# Interface mutations in a minibinder against an Ohr peroxiredoxin

The target is an Ohr-subfamily peroxiredoxin from Lactobacillales.

Target sequence: MDLFQNKALYHTEIVNADGLPGQVYVDEPHGLRLPVSSPLDSQAVGTNPEQLIGMALATCLNATIQAEEDRRGIPHQSQVRVVVELSKGSQGFEFFVDGQIMLPHLEQNQAEEFLKIAERRCPVSKLLAGSPNVKIRLVSPSN

Starting minibinder sequence: NFFDGLFDLSLEEMAALVAKHPEFFVKQFPKNEAEGKAKGWSDKEILYANMNLVENFYKLAKQ

Predicted structure:
């Protein structure tokens, strides 16, 4: 029932039976179904692992930051951009992930504190922790 | 028709899109049917799964 002997707060099952190309879906009658294809095939229609990883991290990071903004009574103004690249590494293809957090409403010291909180509390960031290919950092609101 | 208002595409638009990409949908629709039947899904639920896939194909192909 529970994957790690903890009572689950949420359960979902995702299926890919095709590899690429094909589909990936939430295993429910009305679950989301997405075509998937290789990002290296410019003619194919579909999302890909790169986009799915980027969406998961961007959403989870910004939701984690939003929860801390709410806890401190700060209006939500954070924005997250995630860059995902496929490149050759030493053992074939590898993903590289750059999570870019913008906190334009916070002073530098507080923004650095929020970055530490985001890395520590974000479930997706915790799953990716220890990978040398993943960076999560503040970016300037830029002028 | 039954799915009016559930999807951005009309049934005519979905049929046209399927006809433009037969190699993809000829492979995927039978898989959706087989999996749905194995899981006890109704015919309407299997049809929804097919239309869900077509609509998302459309959204991604627009890009």
């Amino acid at each position: 029932m529970d994957l790690f002997q903890n009572k689950a707060l949420y359960h979902t099952e995702i299926v890919n039976a095709d590899g690429l190309p094909g589909q990936v879906y939430v295993d429910e009658p009305h679950g989301l179904r997405l075509p998937v294809s290789s990002p290296l095939d410019s003619q194919a229609v579909g999302t890909n692992p790169e986009q799915l990883i980027g969406m998961a991290l961007a959403t989870c990071l910004n939701a984690t930051i939003q929860a801390e903004e709410d806890r401190r009574g700060i209006p939500h103004q954070s924005q997250v951009r995630v860059v995902v690249e496929l490149s050759k590494g030493s053992q074939g293809f590898e993903f590289f992930v750059d999570g870019q957090i913008m906190l334009p409403h916070l002073e530098q010291n507080q923004a650095e504190e929020f970055l530490k909180i985001a890395e520590r509390r974000c479930p997706v960031s915790k799953l990716l922790a220890g990978s040398p290919n993943v960076k999560i950092r503040l970016v300037s609101p830029s002028n | 028709n039954f799915f009016d208002g559930l999807f951005d595409l009309s049934l005519e638009e979905m049929a046209a899109l399927v006809a433009k990409h037969p190699e993809f949908f000829v492979k995927q629709f039978p898989k959706n049917e087989a999996e749905g039947k194995a899981k006890g899904w109704s015919d309407k639920e299997i049809l929804y799964a097919n239309m869900n896939l077509v609509e998302n194909f459309y959204k991604l192909a627009k890009q």

All structures and binding changes described here are computed predictions, with none confirmed by measurement.

## L60T

The starting design is the first template, meaning the best design so far. Its L60, in helix 3, rests against target P35 and G46. Predicted affinity is compromised by L60T, and the mutant cannot be placed reliably on the target. Threonine is shorter and more polar, so it probably covers this nonpolar patch less well.

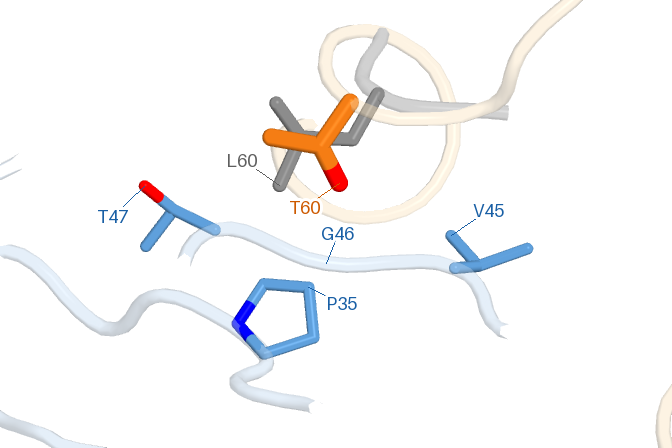
L60T near target P35, V45 and G46, with the old side chain gray, the new one orange and target residues blue. In every panel, a dashed line is a polar contact in that particular model; the text follows the consensus of the predictions, so the two can differ.

## K39E and F57A

Binder K39 forms a salt bridge with target D27, while F57 lies against target P35 and V45. The double mutant is predicted to underperform the template by a wide margin, and its pose is uncertain. Charge repulsion and the loss of an aromatic ring are both plausible causes.

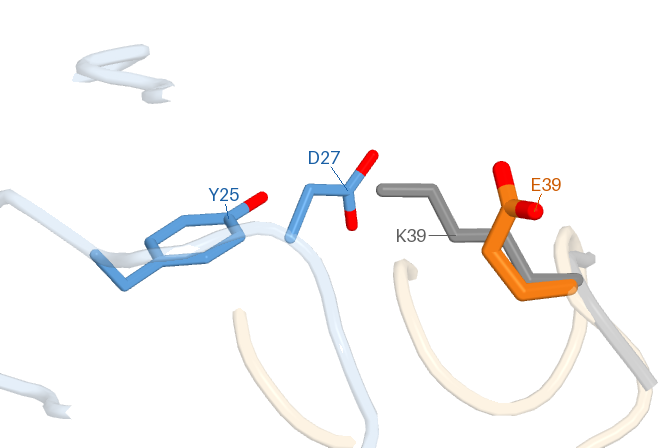
K39E near target Y25 and D27, overlaid on the template's pose.

## E35Y and E45M

Binder E35 touches and hydrogen-bonds to target Y25, and E45 leans on target P29. This mutant shows a large loss in computed affinity, with no dependable binding geometry. Tyrosine may be too bulky beside Y25, but its effect cannot be separated from the methionine's.

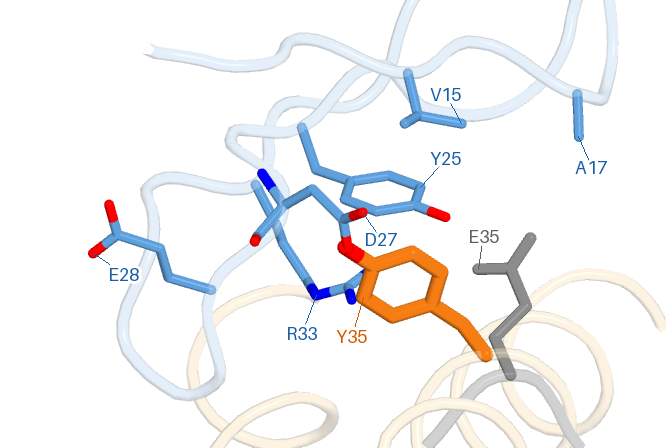
E35Y near target Y25, D27 and R33, overlaid on the template's pose.

## F57W

This mutation enlarges the binder ring that meets target P35 and V45. F57W is expected to leave binding about as it is, so the template stays. Tryptophan keeps both contacts, suggesting room for a larger aromatic group. Elsewhere, binder K31 no longer nestles against target D18, although their salt bridge remains.

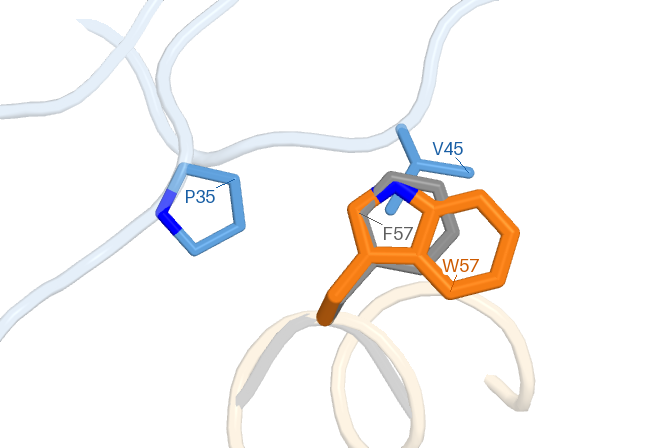
F57W beside target P35 and V45.

## Q28L, K31E and N52Q

Binder Q28 touches target G22 and hydrogen-bonds to Q23. Binder K31 pairs with target D18, and N52 hydrogen-bonds to the backbone of target G31. The predicted consequence of these mutations for complex formation is a large loss, with no trustworthy pose. Three polar interactions are altered at once, so no single cause can be assigned.

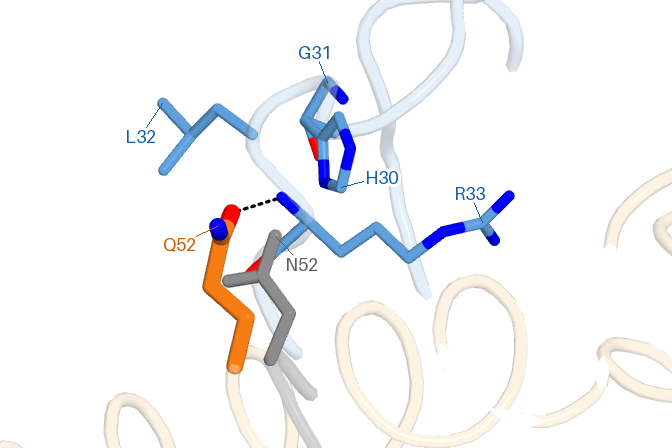
N52Q beside target H30, G31, L32 and R33.

## W41H, Y48F and A49D

Binder W41, in a loop, covers target E28 and P29, while Y48 meets target H30 and A49 meets target R33. Together, the mutations make for a much worse predicted binder that finds no clear placement. The smaller ring at 41, the missing hydroxyl at 48 or a crowded charge at 49 could each contribute.

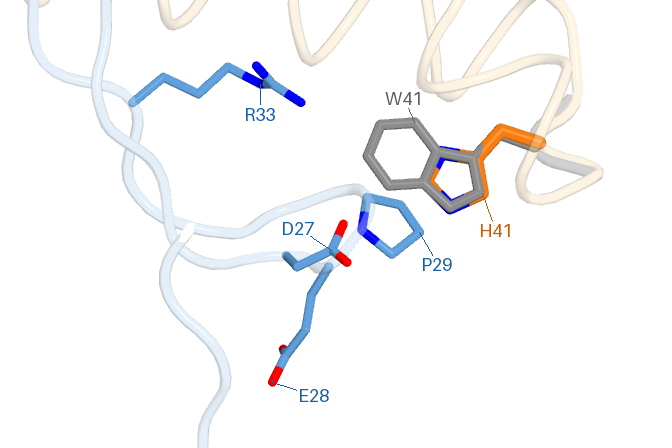
W41H near target D27, E28, P29 and R33, overlaid on the template's pose.

## E45D, N52Q and F57W

These mutations alter the binder residues contacting target P29, the G31 backbone, and P35 with V45, respectively. Predicted affinity is improved, and the triple mutant becomes the template.

Binder D45 keeps P29 and adds a hydrogen bond to target H30. The longer Q52 bonds to the backbone of both target G31 and R33 and lies along L32 and R33. W57 keeps its partners, while binder K31 again loses its close fit against target D18. Since F57W alone was neutral, the added contacts at 45 and 52 probably matter, though neither is isolated.

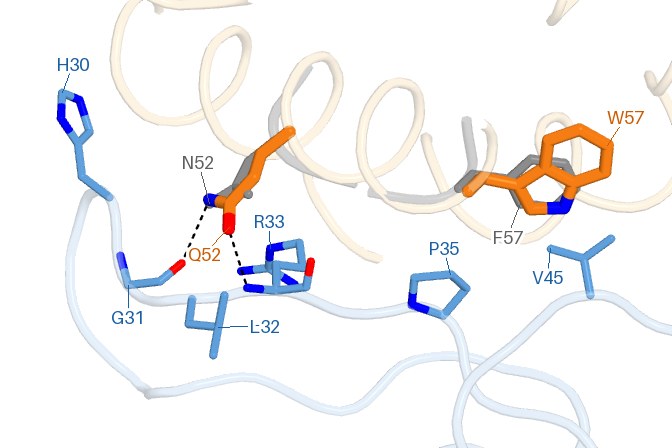
N52Q and F57W with target H30 through R33, P35 and V45.

## E35K and L53F

Binder E35 bonds to target Y25 but sits near the like-charged D27, and binder L53 fits against target Q23, R33 and P35. The mutant is predicted to underperform the template. Yet K35 touches Y25 and forms a salt bridge with D27, and F53 adds target L34 to the leucine's contacts. The lost Y25 hydrogen bond or crowding by the ring may outweigh these additions.

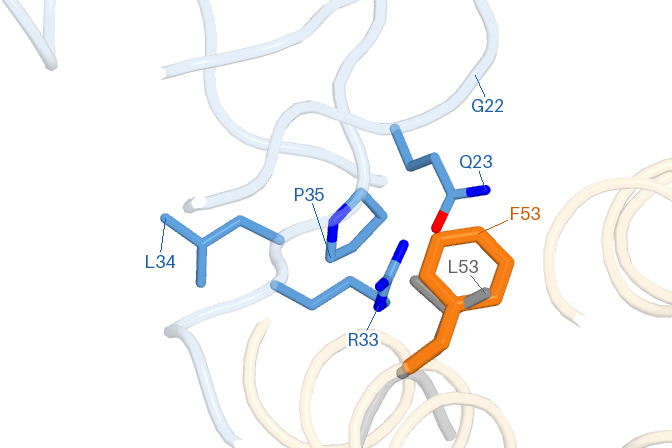
L53F among target G22, Q23, R33, L34 and P35.

## F24L and L60N

Binder F24 rests on target G22 and P35, and L60 on target P35 and G46. Computed affinity falls steeply for this mutant, whose position on the target is unresolved. Both mutations remove nonpolar surface around P35, and asparagine may share threonine's drawback at 60.

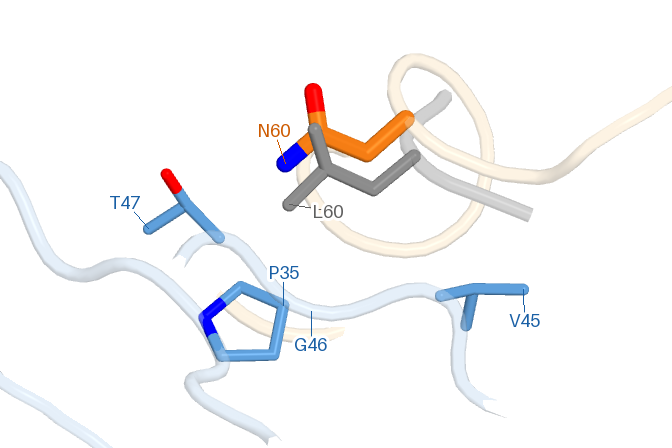
L60N near target P35, V45, G46 and T47.

## E35N

Here only binder E35 changes, the residue that bonds to target Y25 and brings negative charge near target D27. E35N is expected to improve binding and joins the template. Asparagine keeps the Y25 interactions and adds a hydrogen bond to D27. A neutral amide probably suits this spot because it removes the repulsion while serving both partners.

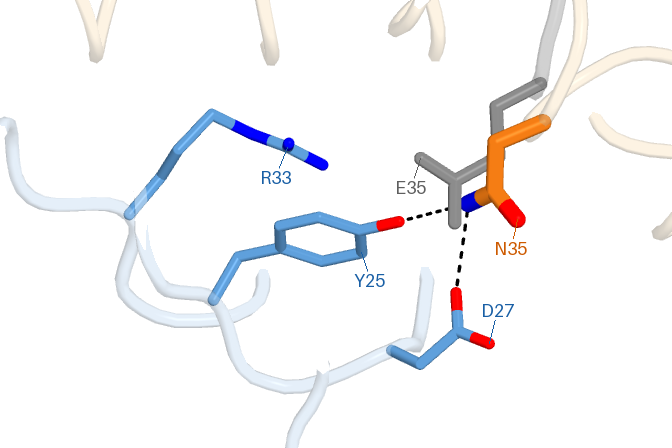
E35N beside target Y25, D27 and R33.

## Q28L

Binder Q28 touches target G22 and hydrogen-bonds to target Q23. With Q28L alone, complex formation is predicted to suffer greatly, and no convincing pose emerges. Leucine has similar bulk but cannot form side-chain hydrogen bonds, so polarity appears important. This mutation may also explain the earlier result for Q28L with K31E and N52Q.

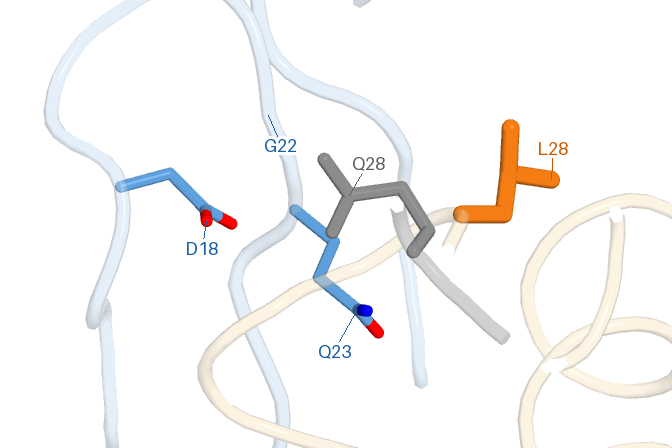
Q28L near target D18, G22 and Q23, overlaid on the template's pose.

## F24R, Q52H and A61V

Binder F24 contacts target G22 and P35, Q52 follows the target backbone from G31 to R33, and A61 touches target V45. These mutations make for a far worse predicted binder, of uncertain orientation. Arginine brings charge to a nonpolar site, histidine may miss glutamine's backbone bonds, and valine adds bulk; their shares are unknown.

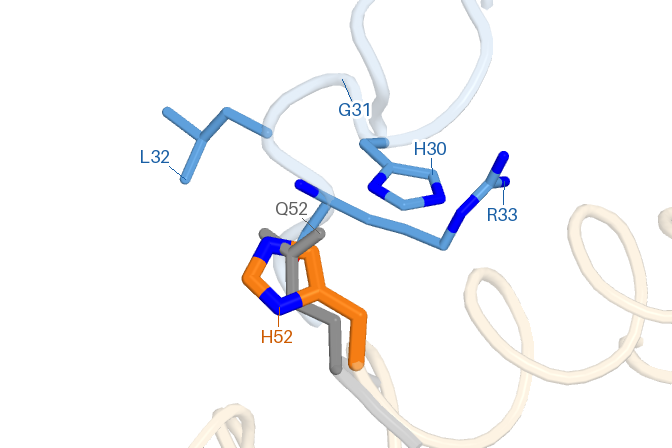
Q52H beside target H30, G31, L32 and R33.

## K31N

Binder K31 forms a salt bridge with target D18. Predicted affinity is severely compromised by K31N, and the model offers no reliable complex. Losing the bridge may matter in this template, although asparagine could also disturb helix 2, which it favors less than lysine does.

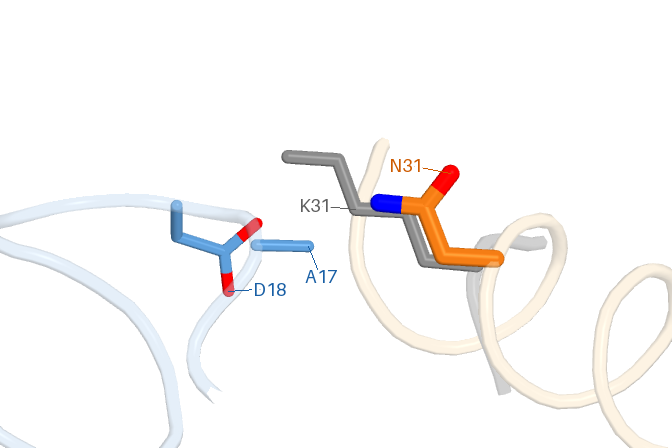
K31N near target A17 and D18.

## F24Y and K31E

These mutations add a hydroxyl to the binder ring facing target G22 and P35, and reverse the charge facing target D18. The mutant is predicted to outperform the template and replaces it.

Binder Y24 shifts to target V45, touching it and bonding to its backbone. Binder Q28 moves its hydrogen bond from target Q23 to D18 while still touching Q23, and N35 fits less closely against target Y25. E31 places like charge near D18, so the salt bridge is dispensable here. The new hydrogen bonds may compensate, but neither mutation can be credited alone.

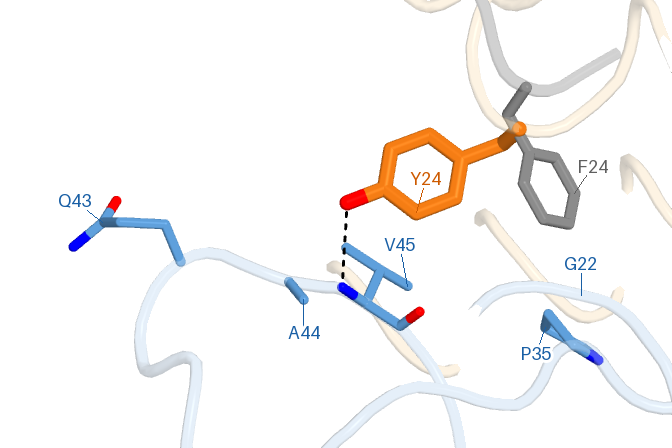
F24Y near target G22, P35, A44 and V45.

## Q28L alongside Y24 and E31

In this template, binder Q28 hydrogen-bonds to target D18 and rests against target Q23. The Q28L mutant shows a large loss in computed affinity and cannot be positioned with confidence. Position 28 thus seems to need a polar side chain whichever partner it uses.

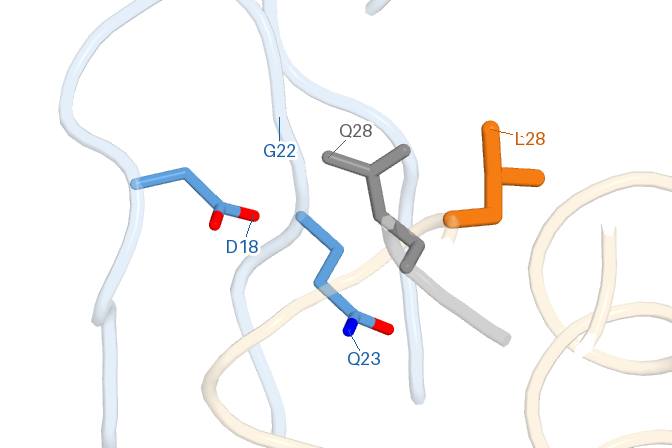
Q28L near target D18, G22 and Q23, overlaid on the template's pose.

## Y24F and L53D

Binder Y24 bonds to the backbone of target V45, and L53 sits among target Q23, R33 and P35. The pair of mutations is expected to weaken binding greatly, leaving the pose in doubt. Earlier templates accommodated phenylalanine at 24, so burying an aspartate is the likelier cause, although the lost hydroxyl may also count.

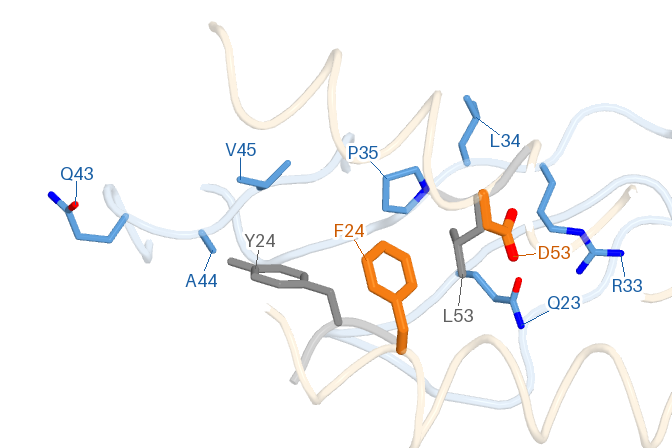
L53D and Y24F near target Q23, R33, P35 and V45, overlaid on the template's pose.

## P30A

Binder P30 lies in helix 2 and has no persistent contact with the target. The predicted consequence of P30A for complex formation is a gain, and it enters the template.

A30 also stays clear of the target, but other residues rearrange. Binder Y24 leaves target V45 to touch G22 and bond to its backbone. Binder K27 gains a salt bridge with target D18, while Q28 gives up its bond to D18. Proline cannot donate a backbone hydrogen bond, so alanine probably lets the helix settle into a more suitable shape.

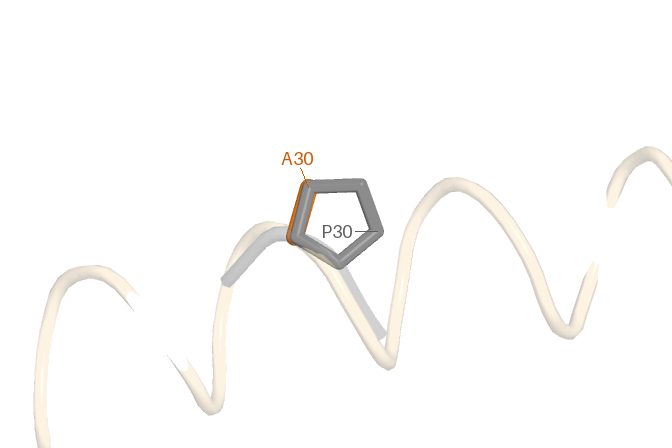
P30A, with no target residue close enough to be drawn.

## E31K, N35E and W57Y

Binder E31 lies near target D18, N35 bonds to target Y25 and D27, and W57 covers target P35 and V45. These mutations make for a much worse predicted binder, and the template stays.

K31 regains its salt bridge to D18, but binder K27 loses its own. E35 keeps only the bond to Y25, while Y57 retains both contacts. Reversing the favorable E35N mutation probably contributes, though the contacts do not fully explain so large a drop.

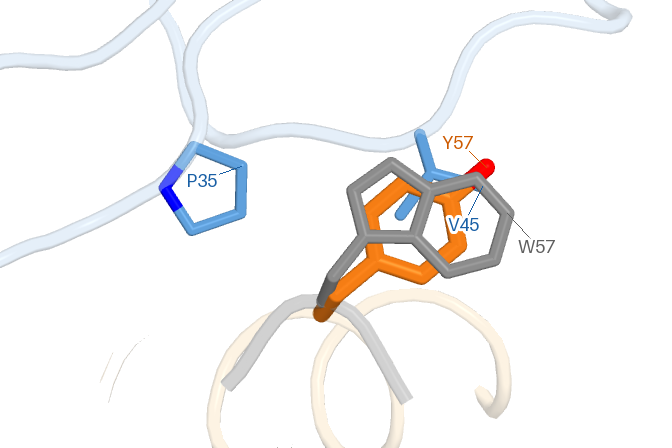
W57Y beside target P35 and V45.

## The resulting design

The best design carries F24Y, P30A, K31E, E35N, E45D, N52Q and F57W. It is predicted to bind far better than the starting design, with a confidently modelled interface.

Final sequence: NFFDGLFDLSLEEMAALVAKHPEYFVKQFAENEANGKAKGWSDKDILYANMQLVENWYKLAKQ

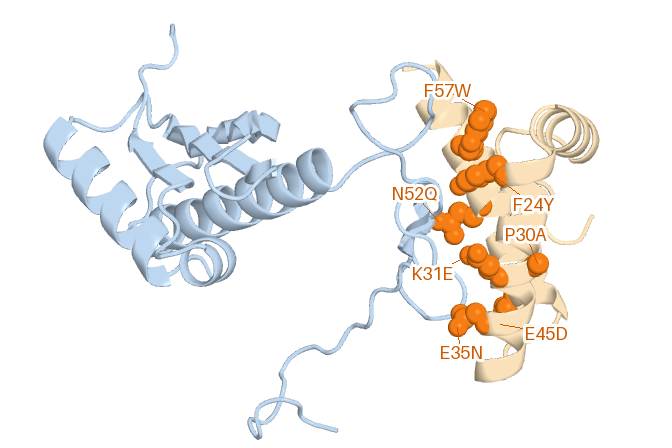
The whole final complex, with the target pale blue, the binder pale orange and side chains differing from the start as orange spheres.

## What the target asks of a binder

The predictions favor nonpolar coverage around target P35, V45 and G46, supplied by binder L53, L60, A61 and phenylalanine or tryptophan at 57. Along target G31 to L34, they favor amides that reach the backbone, namely binder Q52 and N56. The binder's W41, D45, Y48 and A49 cover target D27 to H30 and R33, though their roles were tested only in combinations.

On helix 2, the favored residues are Y24 against target G22, Q28 and N32 bonding to target Q23, and a neutral N35 linking target Y25 and D27. Binder K27 and K39 complement target D18 and D27, respectively, and alanine is preferred to proline at 30.

The clearest mutations to avoid are L60T, Q28L and K31N, each unfavorable alone in the predictions. Charges at 24, 49 or 53 and a small residue at 57 are also suspect, on evidence from combined mutants. An added salt bridge does not ensure better predicted binding, particularly when it displaces another polar contact.